Scientist: The target is an SDR family oxidoreductase from Pseudomonadota, possibly just one domain of it: MQENKVIIITGGSSGIGRAAALRFANQGDKVLITGRRAGPIEKTMAEHQNIAGLIADTASAEDAERTIAEAIGKWGRLDTLVNNAGAGAIL

The starting binder is an antibody Fv: VH: EVQLEQSGAELMKPGASVKISCKATGYIVVLHYLEWIKQRPGHSLEWIGEILAFRGKEYYNEKVKGKVTFTADASSNTAYMQLSSLTSEDSAVYYCARFEFPGAYWGQGTTLTVSS VL: DIELTQSPATLSVTPGDSVSLSCRASQSVDERLHWYQQKSHESPRLLIKYIDLSVSGIPSRFSGSGSGTDFTLSINSVETEDFGVYFCQQNKKLPWTFGGGTKLDIK

The two are predicted to dock like this:
């Protein structure tokens, strides 16, 4: 049984977050990555058609709301939020 | 393939109200933020506000509070902006737009002329 | 509100010239600064996103630079279809705001 998820990964344009985004995308999941820099986001998006991106500051409640809205607008659901960018953040 | 088609030009008297439409094709309008922008002749672009109808969220620029109301209709895939108590200051071209971060889709504009 | 100040208001050039248009923000907008072109009787068209990132379908003679509060749109070897008005726009903090515009005129 294949189950495609919709996943948000904060800080998903570099490091561990980027690796996770690519792993999920390669499994067929839809992944929305966020980060503070547009260049790394676009480079990561170019590596897989299932990866979308958005500039967001994890300290901003409005950015968080827009990030959730973007995932729901693109794919109709949100299954998982991976809070990779903020140390110790509560989901 | 995303397109935003706006209603035609309006000529109105002071004190009247007008409703400008923005029909979306290529996506479901109520599931995304839709922006409204004003441009008076020879002036820059002014952001009026935005609506995310799916979530019942609306944001109005402080400068236009009480002047404008946003709505949207899912069955016709059309968004609306109503302007009330029109004055000559409301004469402008009005755009609807979708800012798909990072990207943008704009309607063709609706010219509103308010004259006595 | 974040104010965007563009200069010069008008820039007159001959086709083939290279030009730079300035946009200054009243506070940092991080990388959330975008450039639009508007020709007479047309909707704005996105030229450059996030300071310096290219947009599909936009000629490579358009480029952006800057950081924080001081940004530049450069047009290398202006062509006749480039005449019009150029706006910067920020989406760091609501309300979204645009600069006053720079009109690029033929000399």
């Amino acid at each position: 049984m294949q189950e495609n998820k919709v996943i948000i990964i904060t800080g998903g344009s570099s490091g561990i977050g980027r690796a996770a985004a690519l792993r999920f995308a390669n499994q067929g999941d839809k992944v929305l990555i966020t980060g503070r820099r547009a260049g790394p986001i676009e480079k990561t998006m170019a590596e897989h058609q299932n990866i979308a991106g958005l500039i967001a500051d994890t300290a901003s409640a409005e950015d968080a709301e827009r990030t959730i809205a973007e995932a729901i607008g693109k794919w109709g659901r949100l299954d998982t939020l991976v809070n990779n960018a903020g140390a110790g953040a509560i989901l | 393939e995303v397109q935003l088609e706006q209603s035609g030009a309006e000529l109105m008297k002071p004190g009247a109200s007008v409703k400008i439409s923005c029909k979306a094709t290529g996506y479901i309008v109520v599931l995304h933020y839709l922006e409204w922008i004003k441009q008076r002749p020879g002036h820059s672009l002014e952001w009026i506000g935005e609506i995310l109808a799916f979530r019942g969220k609306e944001y109005y620029n402080e400068k236009v509070k009480g002047k404008v109301t946003f709505t949207a209709d899912a069955s016709s895939n059309t968004a609306y902006m109503q302007l009330s108590s029109l004055t000559s200051e409301d004469s402008a071209v009005y755009y609807c737009a979708r800012f798909e971060f990072p990207g943008a889709y704009w309607g063709q504009g609706t010219t509103l002329t308010v004259s006595s | 509100d974040i104010e965007l100040t563009q200069s010069p208001a008008t820039l007159s050039v001959t086709p083939g010239d290279s030009v730079s248009l300035s946009c200054r923000a009243s506070q940092s907008v991080d990388e959330r600064l975008h450039w639009y072109q508007q020709k007479s009787h047309e909707s704005p068209r996105l030229l450059i996103k996030y300071i310096d990132l290219s947009v599909s379908g936009i000629p490579s003679r358009f480029s952006g630079s800057g950081s924080g509060t001081d940004f530049t749109l450069s047009i290398n070897s202006v062509e006749t279809e480039d005449f019009g008005v150029y706006f910067c726009q920020q989406n760091k903090k609501l309300p979204w705001t645009f600069g006053g515009g720079t009109k690029l005129d033929i000399k």

How does it sit?

Colleague: Mostly against two helical stretches. H: and L: mark the binder's heavy and light chains, numbered sequentially rather than by an antibody scheme. The heavy chain follows the target from Glu62 to Lys74, with H:Tyr33 and H:Glu50 joining L:Trp96 around target Arg66. The light chain also covers target Arg37, Ala38, Glu42 and Ile55. All structures and binding changes here are computed, with no experimental confirmation.

Scientist: What does L:Trp96→Phe do in CDR-L3?

Colleague: It ranks lower than the start. Tryptophan rests against target Arg66, and the variant cannot be placed reliably. The smaller ring may support the arginine less well in this particular design.

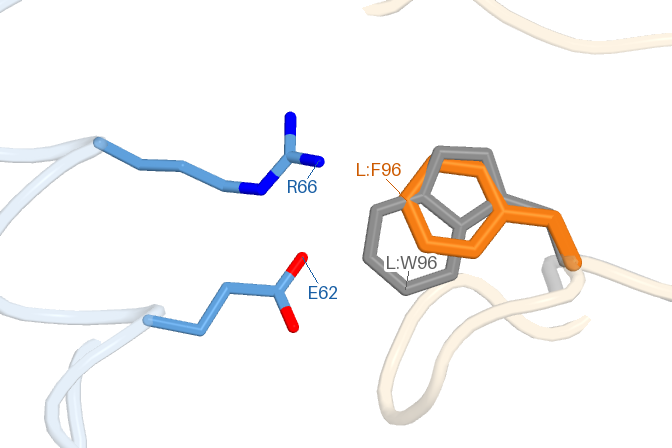
L:Trp96→Phe overlaid on the earlier pose, with the old side chain gray, the new one orange, and target Glu62 and Arg66 blue. Each close-up shows one of several predicted models, with close polar atoms joined by dashes; the description keeps to bonds found in a majority of the models.

Scientist: And L:Leu94→Ile, in the same loop?

Colleague: The predicted effect is negative. Leucine lies against target Glu62. Isoleucine branches closer to the backbone and may fit differently, but its pose is too uncertain to tell.

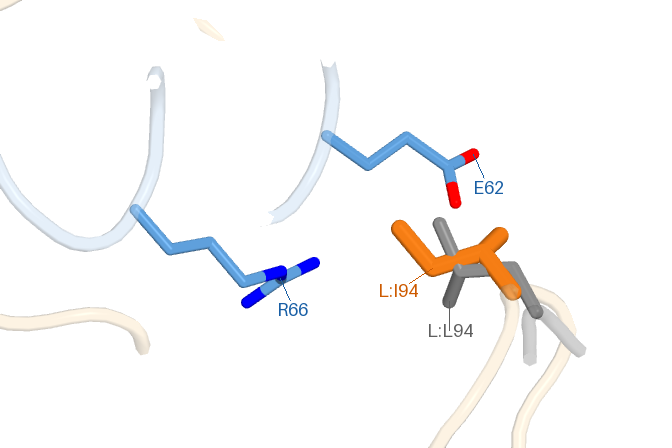
L:Leu94→Ile beside target Glu62 and Arg66.

Scientist: What about L:Ile51→Ala in CDR-L2?

Colleague: It is predicted to diminish binding, so the start remains the best design so far. Isoleucine has no steady target contact and the variant has no dependable pose, so contacts don't explain the loss.

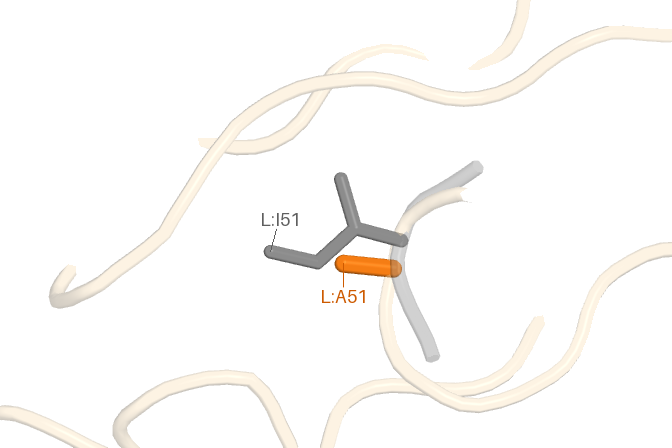
L:Ile51→Ala, with no target residue close enough to draw.

Scientist: How does H:Phe54→Gln fare in CDR-H2?

Colleague: It ranks higher and becomes the best design so far. Phenylalanine leans on target Ile72, whereas glutamine makes no lasting contact. Elsewhere, H:Glu50 is no longer close to target Glu62, and easing that repulsion between negative charges may outweigh the lost packing.

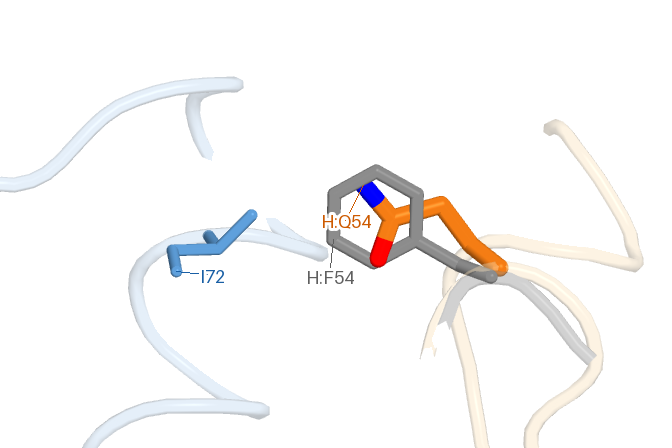
H:Phe54→Gln near target Ile72.

Scientist: What happens with L:Glu31→His in CDR-L1?

Colleague: The swap is predicted to destabilize the complex greatly. Glutamate lies against target Arg37, forms a salt bridge with it, and hydrogen-bonds to the backbone of target Ala38. The variant's placement is unclear, but a mostly neutral ring probably cannot do the carboxylate's jobs.

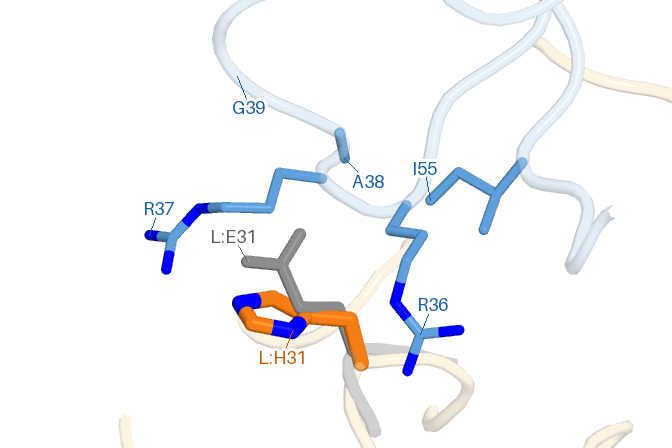
L:Glu31→His with target Arg36, Arg37, Ala38, Gly39 and Ile55.

Scientist: And H:Glu100→Asp in CDR-H3?

Colleague: It ranks far lower. Glutamate forms a salt bridge with target Lys74 while sitting near the like-charged target Glu70. Aspartate is one carbon shorter and might position its charge less favorably, though no reliable pose confirms that.

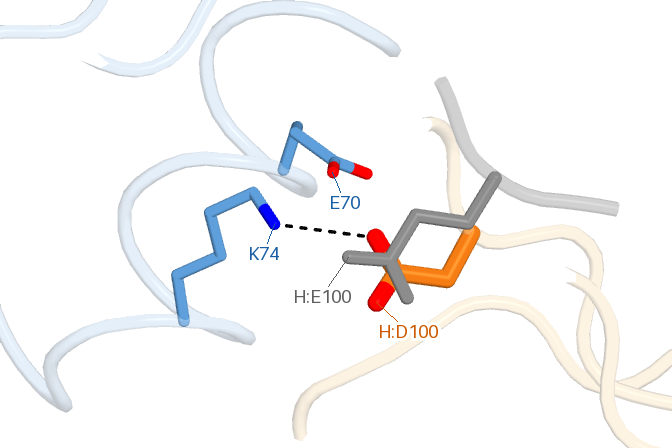
H:Glu100→Asp near target Glu70 and Lys74.

Scientist: What comes of L:Ser54→Phe in CDR-L2?

Colleague: The predicted effect is neutral, and the swap is not kept. Neither side chain steadily contacts the target. Elsewhere, target Glu65 gains a hydrogen bond from H:Tyr33 and a salt bridge from H:Arg55, so extra contacts need not improve a design.

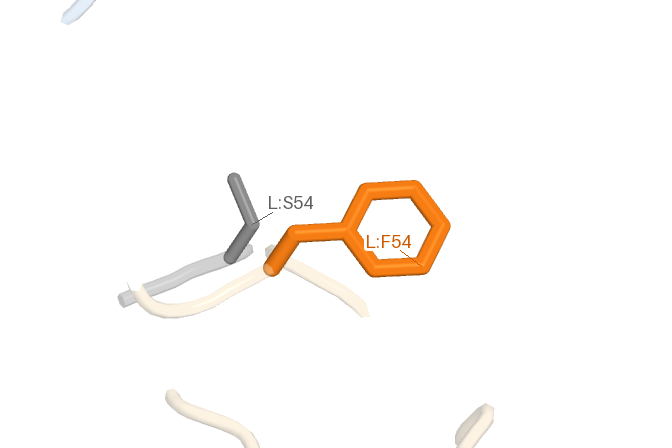
L:Ser54→Phe, with no target residue within drawing range.

Scientist: What about L:Asn91→Thr + L:Leu94→Ile, both in CDR-L3?

Colleague: The pair is predicted to boost binding and joins H:Gln54 in the best design so far. Neither residue at L:91 holds a target contact, while L:94 trades packing against target Glu62 for a light touch on target Arg66. H:Tyr33 gains a hydrogen bond to target Glu65 as H:Lys57 loses its salt bridge there, and H:Phe101 gains packing against target Ala38 and Leu54. L:Ile94 alone ranks lower in the starting design, but the background differs here, so neither swap can take the credit.

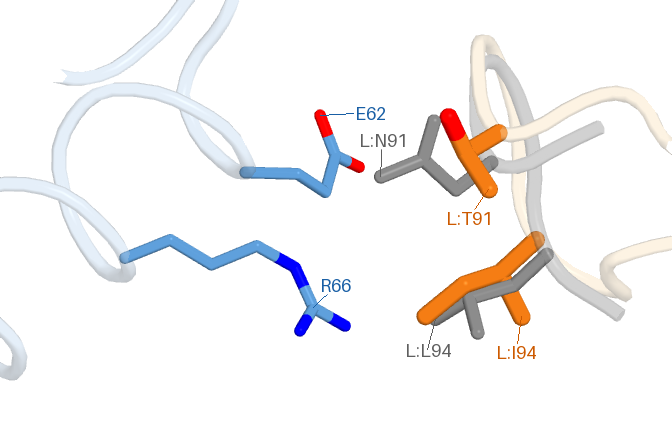
L:Asn91→Thr + L:Leu94→Ile with target Glu62 and Arg66.

Scientist: How about H:Phe101→Tyr + L:Asp30→Thr, in CDR-H3 and CDR-L1?

Colleague: This step ranks lower. Phenylalanine nestles among target Ala38, Ile41, Glu42, Met45, Gly53, Leu54 and Ile55, a largely nonpolar patch. Tyrosine hydrogen-bonds to target Glu42 and the Ala38 backbone but keeps packing only with Glu42 and Met45. H:Pro102 loses its contact with target Glu42, and threonine gives up the salt bridge from L:Asp30 to target Arg36. Either swap could be responsible.

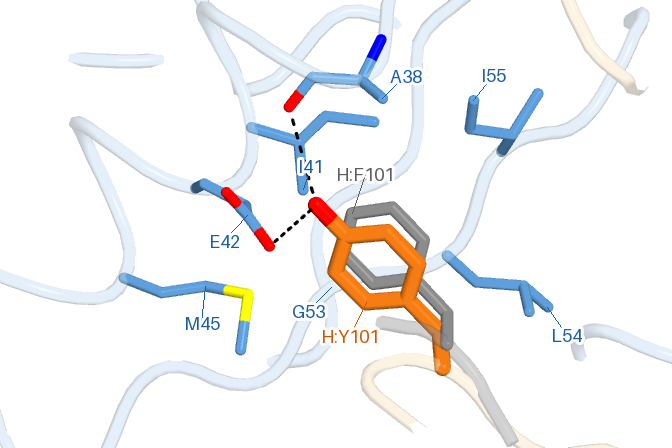
H:Phe101→Tyr among target Ala38, Ile41, Glu42, Met45, Gly53, Leu54 and Ile55.

Scientist: And H:Leu31→Val in CDR-H1?

Colleague: Its predicted effect is negative. Leucine grazes target Ala69 and Gly73. Valine settles against Gly73, but H:Lys57 loses its packing with target Glu65, which may cancel any local gain.

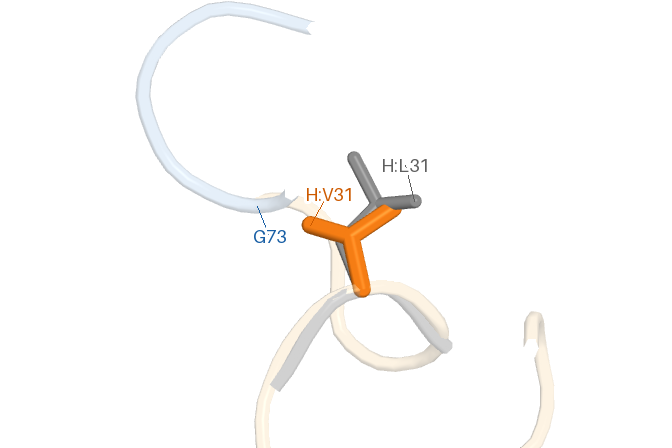
H:Leu31→Val beside target Gly73.

Scientist: What does L:Trp96→Phe do in the current design?

Colleague: It ranks about the same, so tryptophan stays. Phenylalanine only brushes target Arg66, where tryptophan makes fuller contact, and H:Phe101 loses its contact with target Glu42. The cost of this swap seems to depend on the surrounding sequence.

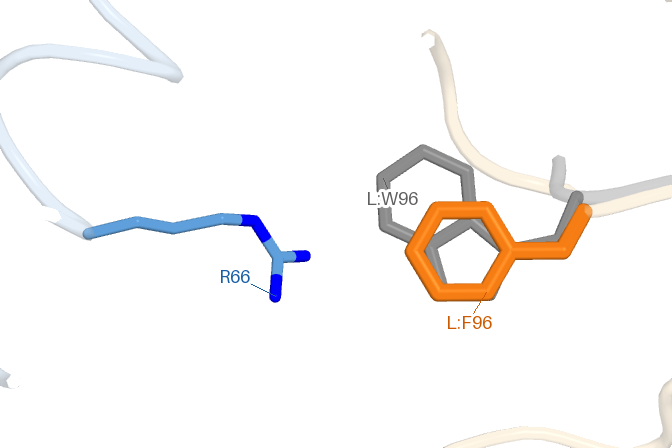
L:Trp96→Phe beside target Arg66.

Scientist: And H:Tyr59→Asn + L:Trp96→Arg, in CDR-H2 and CDR-L3?

Colleague: Together they are predicted to destabilize the complex. The faint contact at H:59 shifts from target Glu65 to Arg66. The new arginine forms a salt bridge with target Glu62 but puts a positive charge beside target Arg66 in place of a ring. H:Leu31 also gains contact with target Gly73, while L:Leu53 loses target Gly39. Repulsion is a plausible cause, though neither swap is isolated.

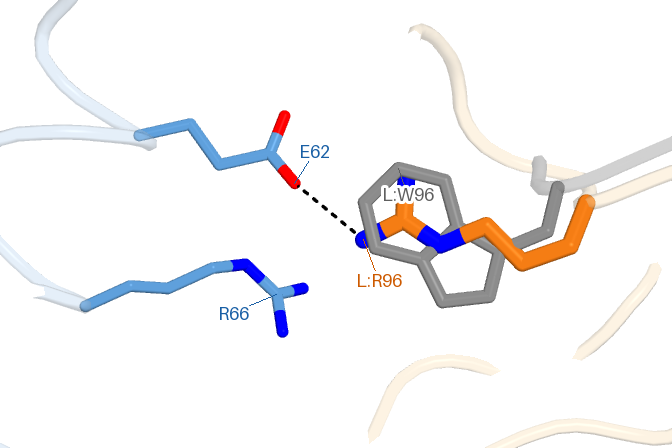
L:Trp96→Arg with target Glu62 and Arg66.

Scientist: How does H:Leu52→Ser fare in CDR-H2?

Colleague: It ranks far lower. Leucine only skims target Glu65 and Ala69, which hardly explains so large a drop, and the variant has no trustworthy pose. Its nonpolar bulk may help shape the loop.

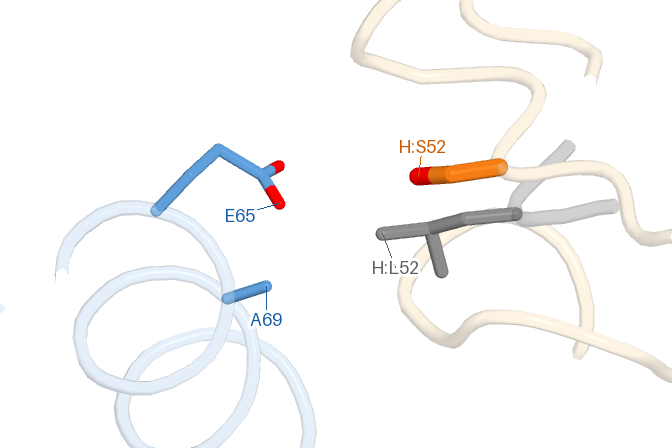
H:Leu52→Ser near target Glu65 and Ala69.

Scientist: What about H:Glu50→Gln + H:Tyr59→Asp in that loop?

Colleague: The predicted effect is strongly negative, and the binding geometry is unresolved. Glutamine removes the charge that pairs with target Arg66, while aspartate puts a negative charge where tyrosine lightly meets target Glu65. Lost attraction, new repulsion or both could contribute.

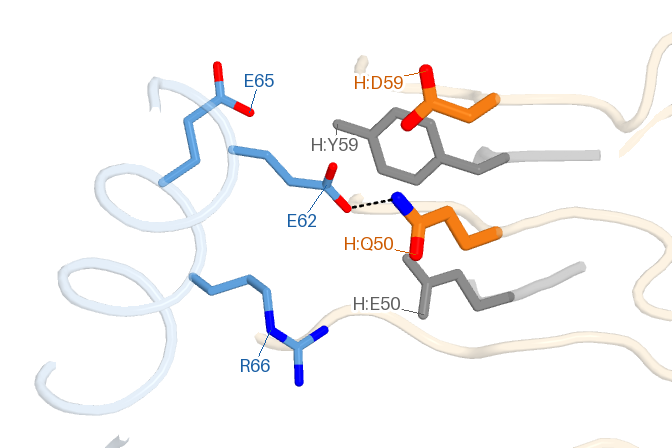
H:Glu50→Gln + H:Tyr59→Asp with target Glu62, Glu65 and Arg66.

Scientist: And H:Tyr33→Leu in CDR-H1?

Colleague: That is predicted to diminish binding sharply. Tyrosine lies against target Glu65 and Arg66 and hydrogen-bonds to the glutamate. The variant cannot be positioned with confidence, but losing both the flat ring and the hydroxyl is a likely cause.

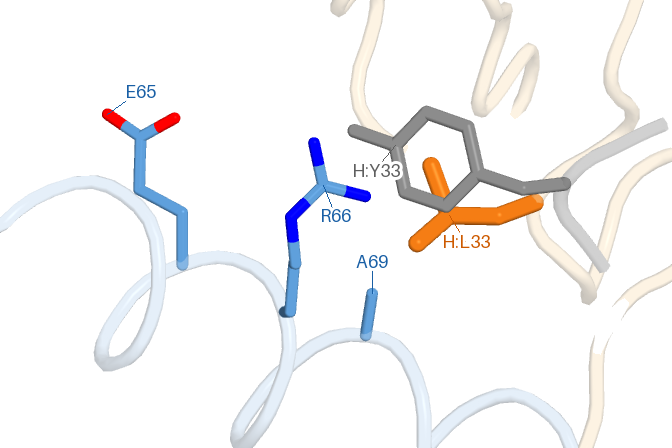
H:Tyr33→Leu with target Glu65, Arg66 and Ala69.

Scientist: What does L:Tyr50→Trp do in CDR-L2?

Colleague: This step ranks much lower. Tyrosine fits against target Ala38 and Ile55. The larger double ring may crowd that spot, though its placement is uncertain.

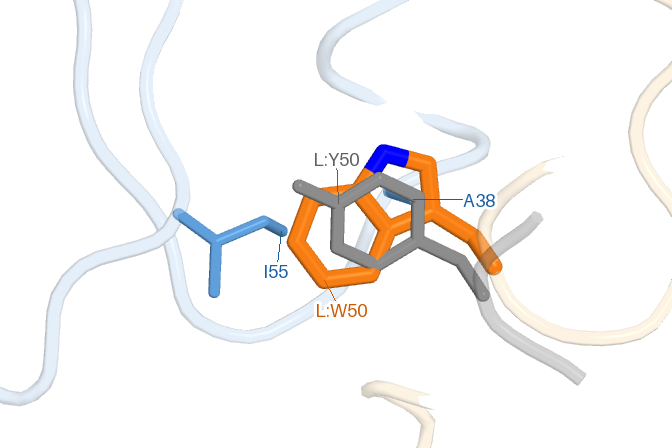
L:Tyr50→Trp beside target Ala38 and Ile55.

Scientist: How about H:Pro102→Thr in CDR-H3?

Colleague: It is predicted to stabilize the complex greatly and becomes the best design so far. Proline rests on target Glu42, whereas threonine just grazes target Met45. H:Lys57 regains its salt bridge with target Glu65, and L:Leu53 gains packing against target Glu42. Lost are the H:Tyr33 hydrogen bond to target Glu65, the H:Glu100 salt bridge to target Lys74, and the H:Phe101 contact with target Leu54. That mixed exchange doesn't explain the size of the gain. Removing proline's backbone constraint may let the loop settle better.

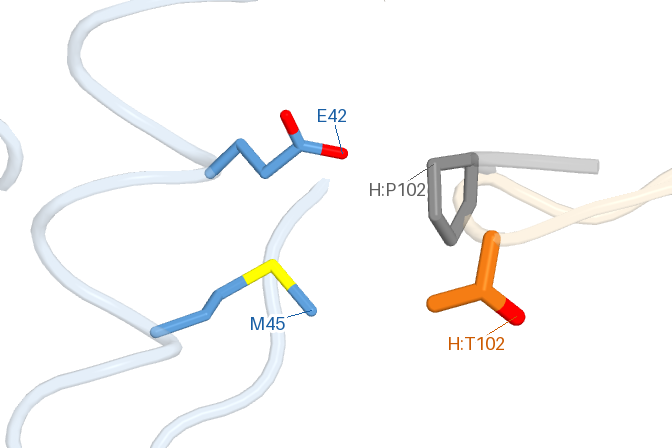
H:Pro102→Thr near target Glu42 and Met45.

Scientist: And H:Gln54→Leu in CDR-H2?

Colleague: Predicted binding is essentially unchanged, so glutamine stays. Both make only glancing contact with target Ile72. This suggests the earlier gain owes more to removing phenylalanine than to adding polarity.

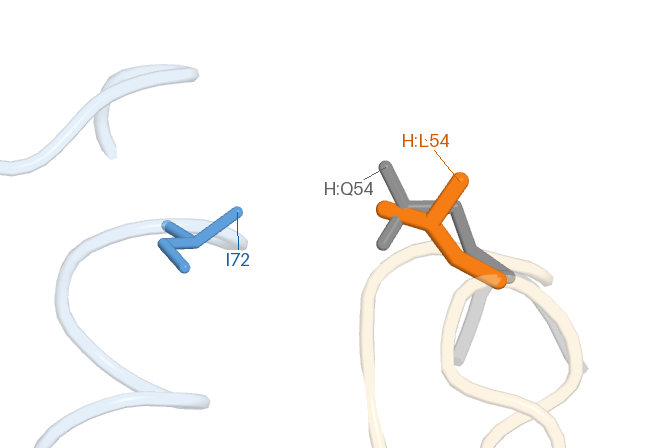
H:Gln54→Leu near target Ile72.

Scientist: Which design is best overall?

Colleague: The one carrying H:Phe54→Gln + H:Pro102→Thr + L:Asn91→Thr + L:Leu94→Ile. It ranks far higher than the start, with a confidently predicted interface: VH: EVQLEQSGAELMKPGASVKISCKATGYIVVLHYLEWIKQRPGHSLEWIGEILAQRGKEYYNEKVKGKVTFTADASSNTAYMQLSSLTSEDSAVYYCARFEFTGAYWGQGTTLTVSS VL: DIELTQSPATLSVTPGDSVSLSCRASQSVDERLHWYQQKSHESPRLLIKYIDLSVSGIPSRFSGSGSGTDFTLSINSVETEDFGVYFCQQTKKIPWTFGGGTKLDIK

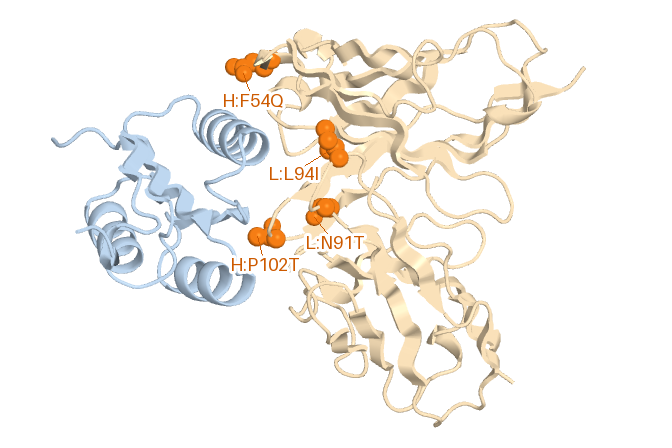
The whole final complex, with the target pale blue, the binder pale orange, and side chains that differ from the start as orange spheres.

Scientist: What does this target want from a binder?

Colleague: The predictions favor aromatic side chains at two sites. H:Tyr33 and L:Trp96 flank target Arg66, with acidic H:Glu50 matching its charge. H:Phe101, L:Tyr50 and the aliphatic L:Leu53 cover the patch around target Ala38, Ile41, Met45 and Ile55.

Around those sites, they favor complementary charges: L:Asp30 and L:Glu31 by target Arg36 and Arg37, and L:Arg32, L:Lys49 and H:Lys57 facing target Asp63, Glu42 and Glu65 respectively. Those three basic residues, and H:His32 with its hydrogen bond to the target Gly73 backbone, are supported by modelled contacts alone.

Positions with little contact matter too. The predictions favor threonine over proline at H:102, glutamine or leucine at H:54, and L:Thr91 together with L:Ile94, while keeping H:Leu31, H:Leu52 and L:Ile51. They argue against shortening H:Glu100, even though its salt bridge is absent from the final model, and against enlarging L:Tyr50, removing the H:Tyr33 ring or losing the L:Glu31 carboxylate. More tentatively, they disfavor a positive charge beside target Arg66 and trading the broad packing of H:Phe101 for hydrogen bonds.